# Design review of an antibody Fv against a Caballeronia XRE family transcriptional regulator

The target is an XRE family transcriptional regulator from Caballeronia, possibly a single domain of it: MLSGCHAGGYSVMVTSTVHRAFEPGKLCHPGRLLSEFVLPQLGLSVSQAARDLGVSRQTLHRIFDESAAVTPVMAMRLEALCGIPAMFWLRLQCAHDLGDARTSLTDVLPLIPKYRLSRMAMRQLRAIDGH

The starting Fv, with heavy (HC) and light (LC) chains each numbered sequentially, is: VH: QVQLVQSGAEVRKPGASVKVSCKASGDSFNEHPYSWVRQAPGQGLEWMGSILPIFGLPAYAQKFQGRVTITADESTSTAYMELSSLRSEDTAIYYCARSLKGSRDLGSWGKGTLVTVSS VL: DIQMTQSPSTLSASIGDRVTITCRASEGIDDRLAWYQQKPGKAPKLLIYKASNLLSGAPSRFSGSGSGTDFTLTISSLQPDDFATYYCQQGYDYPLTFGGGTKLEIK

Backbone model:
Amino acid sequence: MLSGCHAGGYSVMVTSTVHRAFEPGKLCHPGRLLSEFVLPQLGLSVSQAARDLGVSRQTLHRIFDESAAVTPVMAMRLEALCGIPAMFWLRLQCAHDLGDARTSLTDVLPLIPKYRLSRMAMRQLRAIDGH
Amino acid sequence: QVQLVQSGAEVRKPGASVKVSCKASGDSFNEHPYSWVRQAPGQGLEWMGSILPIFGLPAYAQKFQGRVTITADESTSTAYMELSSLRSEDTAIYYCARSLKGSRDLGSWGKGTLVTVSS
Amino acid sequence: DIQMTQSPSTLSASIGDRVTITCRASEGIDDRLAWYQQKPGKAPKLLIYKASNLLSGAPSRFSGSGSGTDFTLTISSLQPDDFATYYCQQGYDYPLTFGGGTKLEIK
């Protein structure tokens, strides 16, 4: 049951919100989550966050306005700053980028031939991902 | 282009609460922050808070922290703002607005909801 | 909080005039400034975003300029439809803050 969209901790967010955030479709860029929720909750101005993260204000604003990605380096800096796991940031960025890619490849993907792995091979791959 | 349809005018007594709704017609409810901005009679614009509907995560202006609750219902594409412990100074038009993509510029606005607080 | 100081608070002008409204931020906000037009009894409408970009459908006589702390909205040749109150708003940092408004009146 999807009981709470917020229970005060990132672990609840990771469990329920992450599943919704990673579903197909156009998803919210993690930069918007940072600008619209995380920094306000921490009481950090953009200027203070930039100083604490060791980046320029311009770098942060490019992330906020979705013109730059949250990179692995930035995700590690964010984890250090606020305790939200780097992988959480990267999963959101990946989901957003896949949404954009699907849109841009609408006419191309149907032309790519499909090959199938065996059912057993697919099971082995899913075991690596933990599903 | 989104249309934002707000609930109708409300009259309340001091100490009560009011909840205003904002239904988004059109696309992409989940992907944009929605802001609540109020305007007292003859006064300027005052930001109260915003919500990011895909996560249900609000941010509030410090002035309203503790009195305002902003929520979003994804299934109905509706944002809500509830203001408690009302005072006469809370008499205002309350607007909902949606940001442009990738910015905090408020590109689409509802028509506003008049909330009158009187004894 | 980033304070937005808008001037003048009231401006009287005639049809055809070139009018200029200014907005100053208490700290640098790069180009994160929007301009809104509001007519009596109506919601604000976005005119200019990111300091200088005219919203699609807005009249070309409106232009915005500036960066950092000092910003200007210009109406090149005032029309009857332009008599309204104008607000600037910074989107650089929460809380979002607005200028006090400029009421543009017919002379």

Nothing here rests on measurement; every structure and every effect on binding is predicted.

Mutant 1 is HC P33Y/K101W/G102Y. HC P33, in CDR-H1, rests on target R32 and E36, while HC K101 and G102, in CDR-H3, only graze the area around target E66. The variant shows poorer predicted binding than the starting design, which remains the reference. No reliable pose emerges. Three aromatic rings may crowd this patch, but none can be singled out.

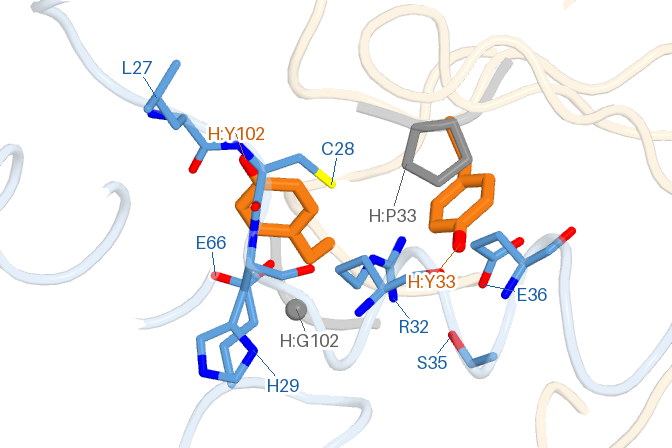
HC P33Y/G102Y laid onto the reference pose near target R32, E36 and E66, with old side chains gray, new ones orange and target residues blue. Here and below, any dashes link polar atoms that lie close in one sampled model; the discussion ignores those that don't recur across predictions.

Mutant 2 is HC A59I, at a CDR-H2 alanine that lies against target P40. Relative to the reference, the mutation does essentially nothing to predicted binding and is not kept. The isoleucine meets the same proline and finds no new partner, suggesting spare room that there is little reward for filling.

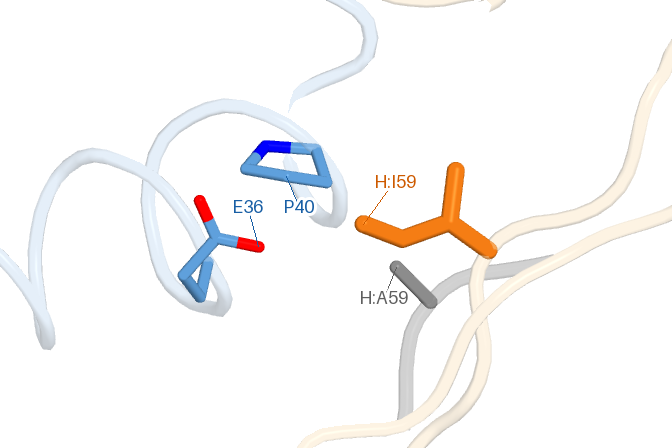
HC A59I beside target E36 and P40.

Mutant 3 is HC E31D/L57I/L100W. HC E31 brushes target L27, HC L57 packs against target F37, and HC L100 has no consistent contact. The model expects binding to fall, so the reference stands. The complex cannot be placed with confidence. Isoleucine's branching may fit target F37 less well, or the tryptophan may disturb CDR-H3.

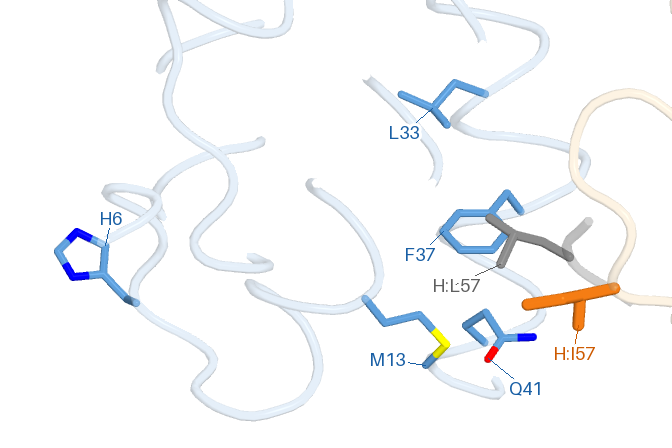
HC L57I with target L33, F37 and Q41.

Mutant 4 is LC R32Y/D93N/Y94E. LC R32, in CDR-L1, lies on target H61 and forms a salt bridge with target D65. In CDR-L3, LC D93 touches target S45 and hydrogen-bonds to the target V46 backbone, while LC Y94 hydrogen-bonds to target E36 and covers target P40. The combination is predicted to be detrimental and is dropped. With no dependable pose, a plausible reading is that it gives up several polar contacts while placing an acid beside target E36.

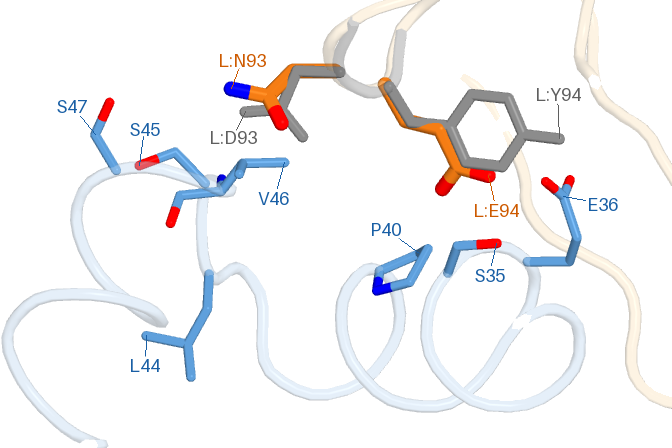
LC D93N/Y94E laid onto the reference pose near target E36, P40, S45 and V46.

Mutant 5 is LC R32E/Y92I. LC R32 contacts target H61 and D65, and LC Y92 both packs against and hydrogen-bonds to target R57 and H61. Modeling suggests that the binder loses affinity, and the reference is unchanged. The pose is uncertain. The new glutamate could repel target D65, and the isoleucine side chain cannot hydrogen-bond to target R57.

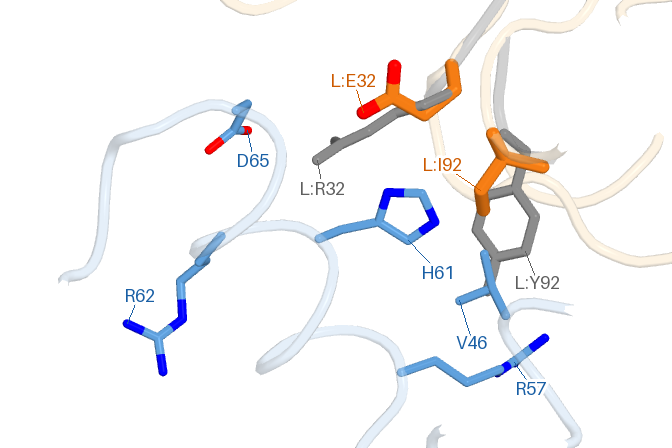
LC R32E/Y92I laid onto the reference pose near target R57, H61 and D65.

Mutant 6 is HC G102L, at the CDR-H3 glycine that skims target R32, F64, D65 and E66. It is predicted to be affinity-enhancing and becomes the reference. The leucine packs against target E66, probably filling space that glycine leaves empty. HC F55 also gains contact with target R32 and F37, and HC L57 with target Q41. These gains appear to outweigh the loss of the HC P33 contacts and of a hydrogen bond from the HC S103 backbone to target R32.

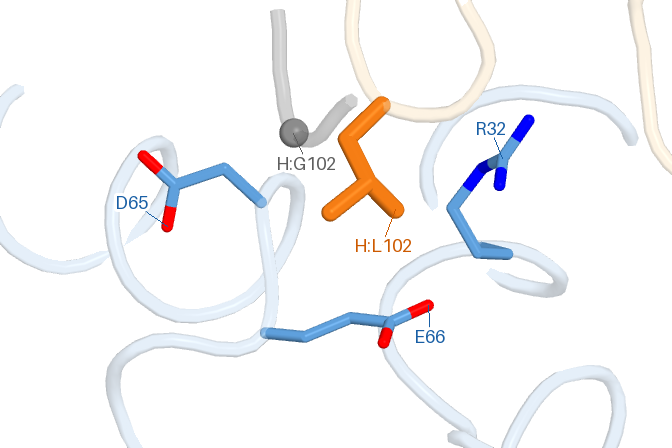
HC G102L with target R32, D65 and E66.

Mutant 7 is LC Y92E. The tyrosine now lies across target V46, R57 and H61, hydrogen-bonding to the last two. The variant shows better predicted binding and is carried forward. The glutamate still touches target V46, hydrogen-bonds to target H61 and forms a salt bridge with target R57, as LC D30 now does too. Charge pairing likely suits this basic spot better than a ring does, even though LC R32 ends up near the like-charged target R57 and a few contacts lapse elsewhere.

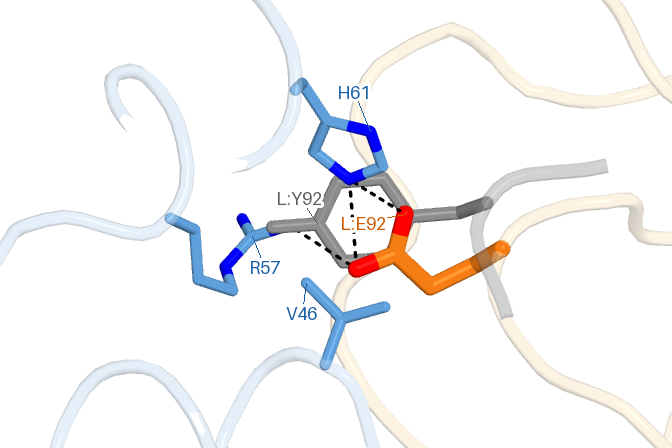
LC Y92E with target V46, R57 and H61.

Mutant 8 combines HC F55W with LC R32T. HC F55, in CDR-H2, nestles against target C28, R32 and L33, and LC R32 lies on and hydrogen-bonds to target H61. The pair sharply reduces predicted binding and is discarded. No trustworthy pose results. Tryptophan may be too large for its site, and threonine too short to reach target H61.

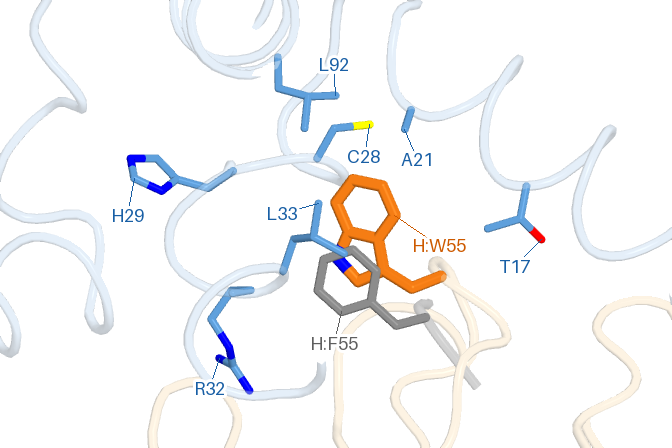
HC F55W among target C28, R32, L33 and L92.

Mutant 9 combines HC F55M/L57N with LC Y94F. The HC residues cover target C28, R32, L33 and F37, while LC Y94 contacts target E36 and P40. The model expects binding to fall steeply, and the reference stays. The pose is unresolved, but the chemistry suggests several costs: a flexible chain replaces a ring, a polar amide faces target F37, and the hydroxyl available to target E36 disappears.

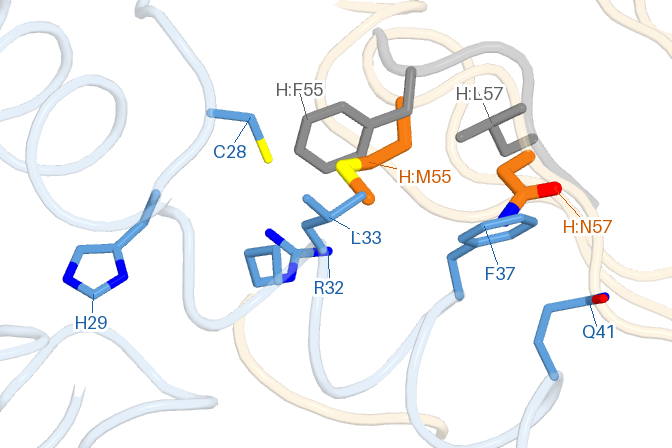
HC F55M/L57N laid onto the reference pose near target C28, R32, L33 and F37.

Mutant 10 combines HC F55W/R104H with LC E27Q. HC F55 sits against target C28, R32 and L33, HC R104 bonds to the target S35 backbone and pairs with target E36, and LC E27 only grazes target S47. For predicted binding, the set is strongly detrimental and is not adopted. It yields no reliable pose. Histidine, shorter and mostly uncharged, is unlikely to preserve the salt bridge, and the tryptophan is again a suspect.

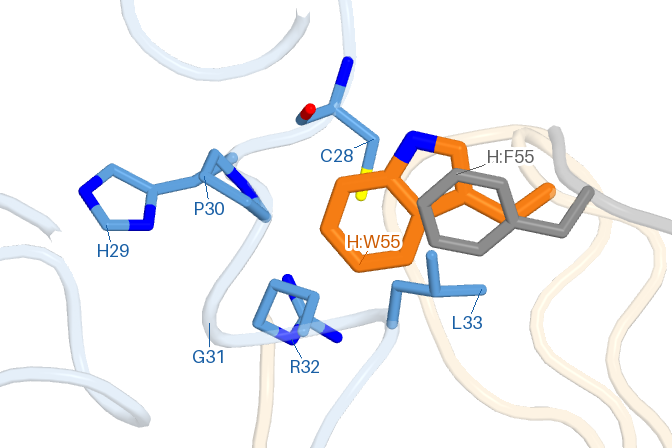
HC F55W laid onto the reference pose near target C28, R32 and L33.

Mutant 11 is HC F55G, which removes the ring lying against target C28, R32 and L33. Modeling suggests that the binder loses affinity, so the phenylalanine stays. Glycine makes only a glancing contact with target T17. Because the mutation stands alone, it shows that this side chain matters in the model, most likely through its hydrophobic packing.

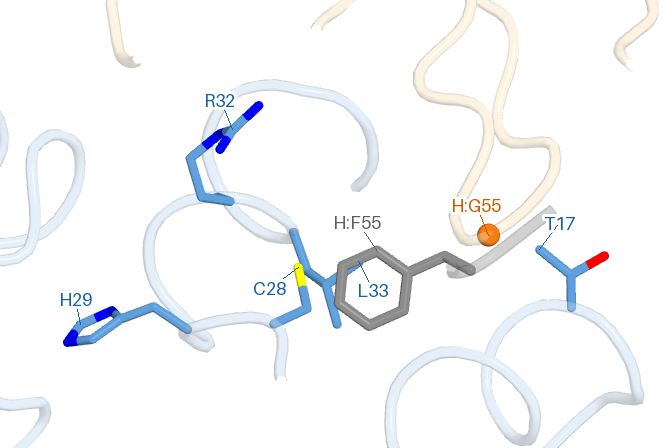
HC F55G with target T17, C28, R32 and L33.

Mutant 12 combines HC P53V/I54V with LC E92I. HC P53 has no lasting contact, HC I54 touches target K26 and C28, and LC E92 engages target V46, R57 and H61. The variant is predicted to be strongly affinity-lowering and is set aside. HC V53 contacts nothing steadily, HC V54 keeps only target C28, LC I92 merely leans on target H61, and HC L102 loses a contact with target R32. The missing salt bridge to target R57 is a likely cause, although removing the proline could also reshape CDR-H2.

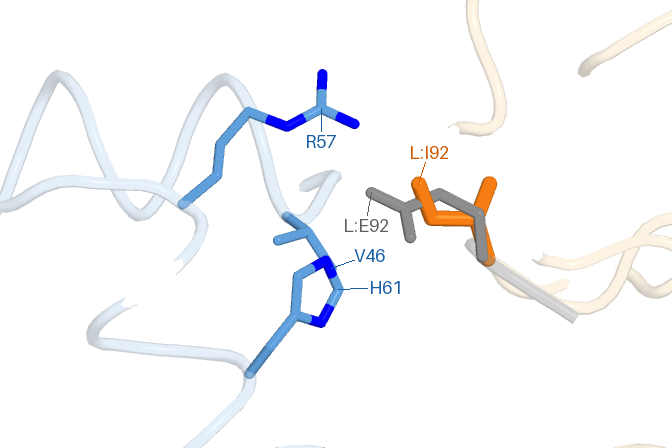
LC E92I with target V46, R57 and H61.

Mutant 13 is HC E31Q/P58V/K101W. HC E31 brushes target R32, HC P58 brushes target F37 and Q41, and the HC K101 backbone hydrogen-bonds to target R32. The variant shows far poorer predicted binding, leaving the reference in place. The pose shifts, and HC G56, V58, Y60 and Q62 pair backbone to backbone with target T15, M13, S11 and G9. The HC Q31 backbone bonds to target R32, but HC W101 hardly reaches it, and packing by HC L52 on target R32 and HC A59 on target P40 is lost. The new hydrogen bonds apparently do not compensate for disturbing the original site.

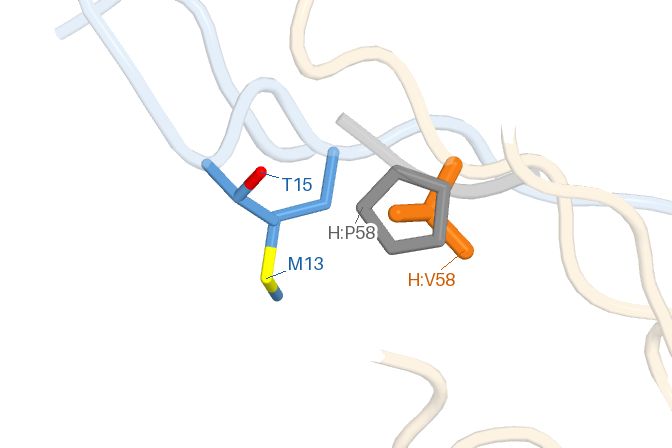
HC P58V near target M13 and T15, with the reference binder laid onto the mutant's pose.

Mutant 14 is HC E31K/P33V/A59I. HC E31 and P33 lie loosely by target R32, the proline also skimming target E36, and HC A59 rests on target P40. Together the mutations improve predicted binding, making this the reference. HC K31 packs against target K26 and bonds through its backbone to target R32, HC V33 meets target E36, and HC I59 stays on target P40. HC F55 adds target T17, E36 and F37, while HC I54 and L102 each give up a contact. Since HC A59I was neutral earlier, a closer CDR-H1 fit is the likelier source, though its two mutations cannot be separated.

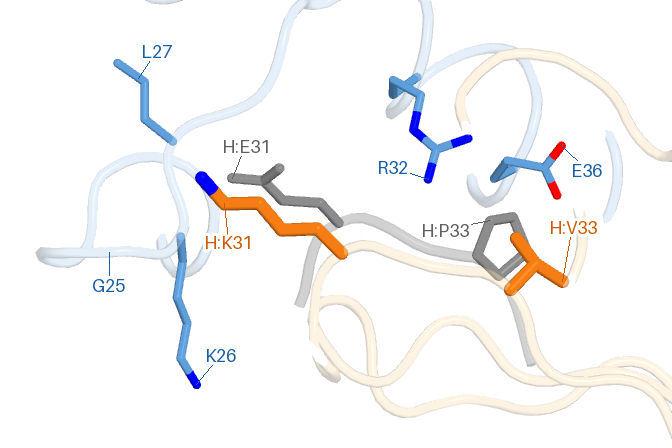
HC E31K/P33V with target K26, R32 and E36.

Mutant 15 combines HC V33N/L52Q with LC D30Q. Both HC residues touch target E36, and LC D30 pairs with target R57 and hydrogen-bonds to target H61. The model expects binding to hold, and the reference is retained. HC N33 gains a hydrogen bond to target E36, HC Q52 loses steady contact, and LC Q30 keeps only its packing on target H61, to which LC R32 now hydrogen-bonds. Gains and losses may cancel, or these positions may simply be tolerant.

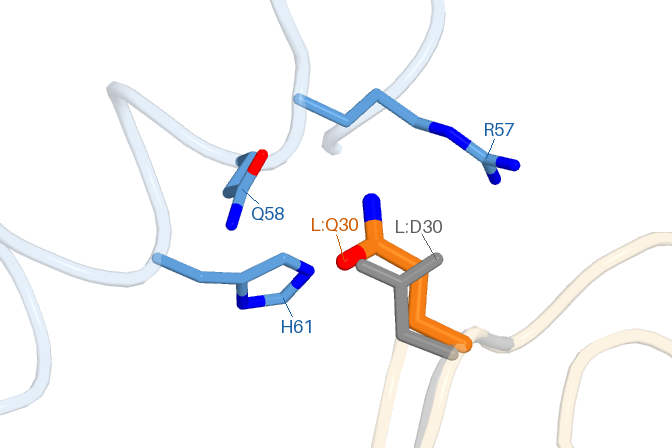
LC D30Q with target R57, Q58 and H61.

Mutant 16 combines HC I54V with LC L33F. HC I54 touches target K26 and bonds through its backbone to target R20, whereas LC L33 has no regular contact. The pair is predicted to be beneficial and becomes the reference. HC V54 settles on target L27 and C28, HC I59 reaches target F37, and HC L102 regains target R32, although HC K31 and F55 lose some contacts. LC F33 stays off the target, so any effect is presumably indirect. HC I54V also appeared in mutant 12, and neither mutation can be credited alone.

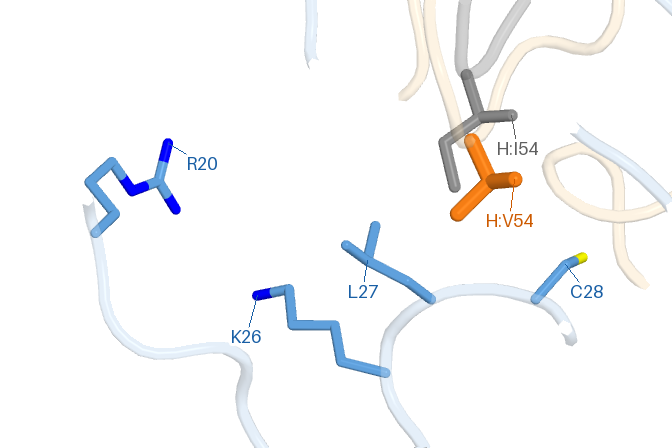
HC I54V with target R20, K26, L27 and C28.

Mutant 17 combines HC F55V with LC E92F/Y94F. HC F55 now contacts target L27, C28, R32, L33 and L92, LC E92 pairs with target R57, and LC Y94 hydrogen-bonds to target E36. Modeling suggests a large loss of affinity, so the reference stands. HC V55 reaches only target F37. Both new LC rings still pack, but without the salt bridge to target R57 or the hydrogen bond to target E36. LC R32 recovers its salt bridge with target D65, which seems too little to offset those losses and the vacated hydrophobic site.

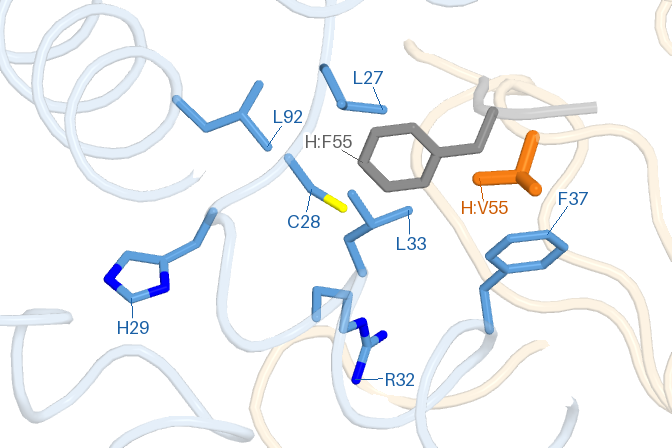
HC F55V with target C28, R32, L33, F37 and L92.

The best design is mutant 16, carrying HC E31K/P33V/I54V/A59I/G102L and LC L33F/Y92E. It is predicted to bind far better than the start, with a confidently modeled interface. Its sequence is: VH: QVQLVQSGAEVRKPGASVKVSCKASGDSFNKHVYSWVRQAPGQGLEWMGSILPVFGLPIYAQKFQGRVTITADESTSTAYMELSSLRSEDTAIYYCARSLKLSRDLGSWGKGTLVTVSS VL: DIQMTQSPSTLSASIGDRVTITCRASEGIDDRFAWYQQKPGKAPKLLIYKASNLLSGAPSRFSGSGSGTDFTLTISSLQPDDFATYYCQQGEDYPLTFGGGTKLEIK

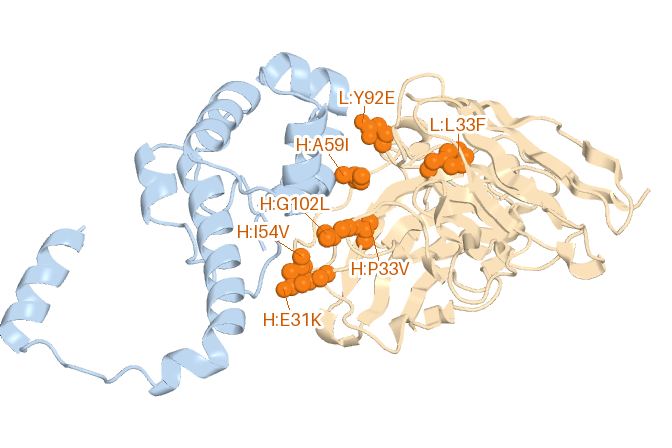
The final complex, with the target pale blue, the binder pale orange and side chains that differ from the start as orange spheres.

The predictions favor a hydrophobic CDR-H2 against target L27, C28, L33, F37 and P40. Phenylalanine at HC 55 is central, with valine at HC 54 and leucine at HC 57 alongside, while HC 59 accepts alanine or isoleucine. Every mutant that replaces HC F55 fares worse, though only glycine is tested alone. Leucine at HC 102 is favored over glycine beside target R32, D65 and E66, and the lysine and valine at HC 31 and 33 are supported as a pair.

The polar contacts favor complementary partners, most clearly glutamate at LC 92 for target R57 and H61. The best design also holds target E36 with HC R104 and LC Y94, the target V46 backbone with LC D93, and target H61 with LC R32, though these are only ever changed in combination. The predictions argue against a nonpolar residue at LC 92 and, less directly, against removing the LC Y94 hydroxyl, replacing the prolines in CDR-H2 or adding bulky aromatics to CDR-H3.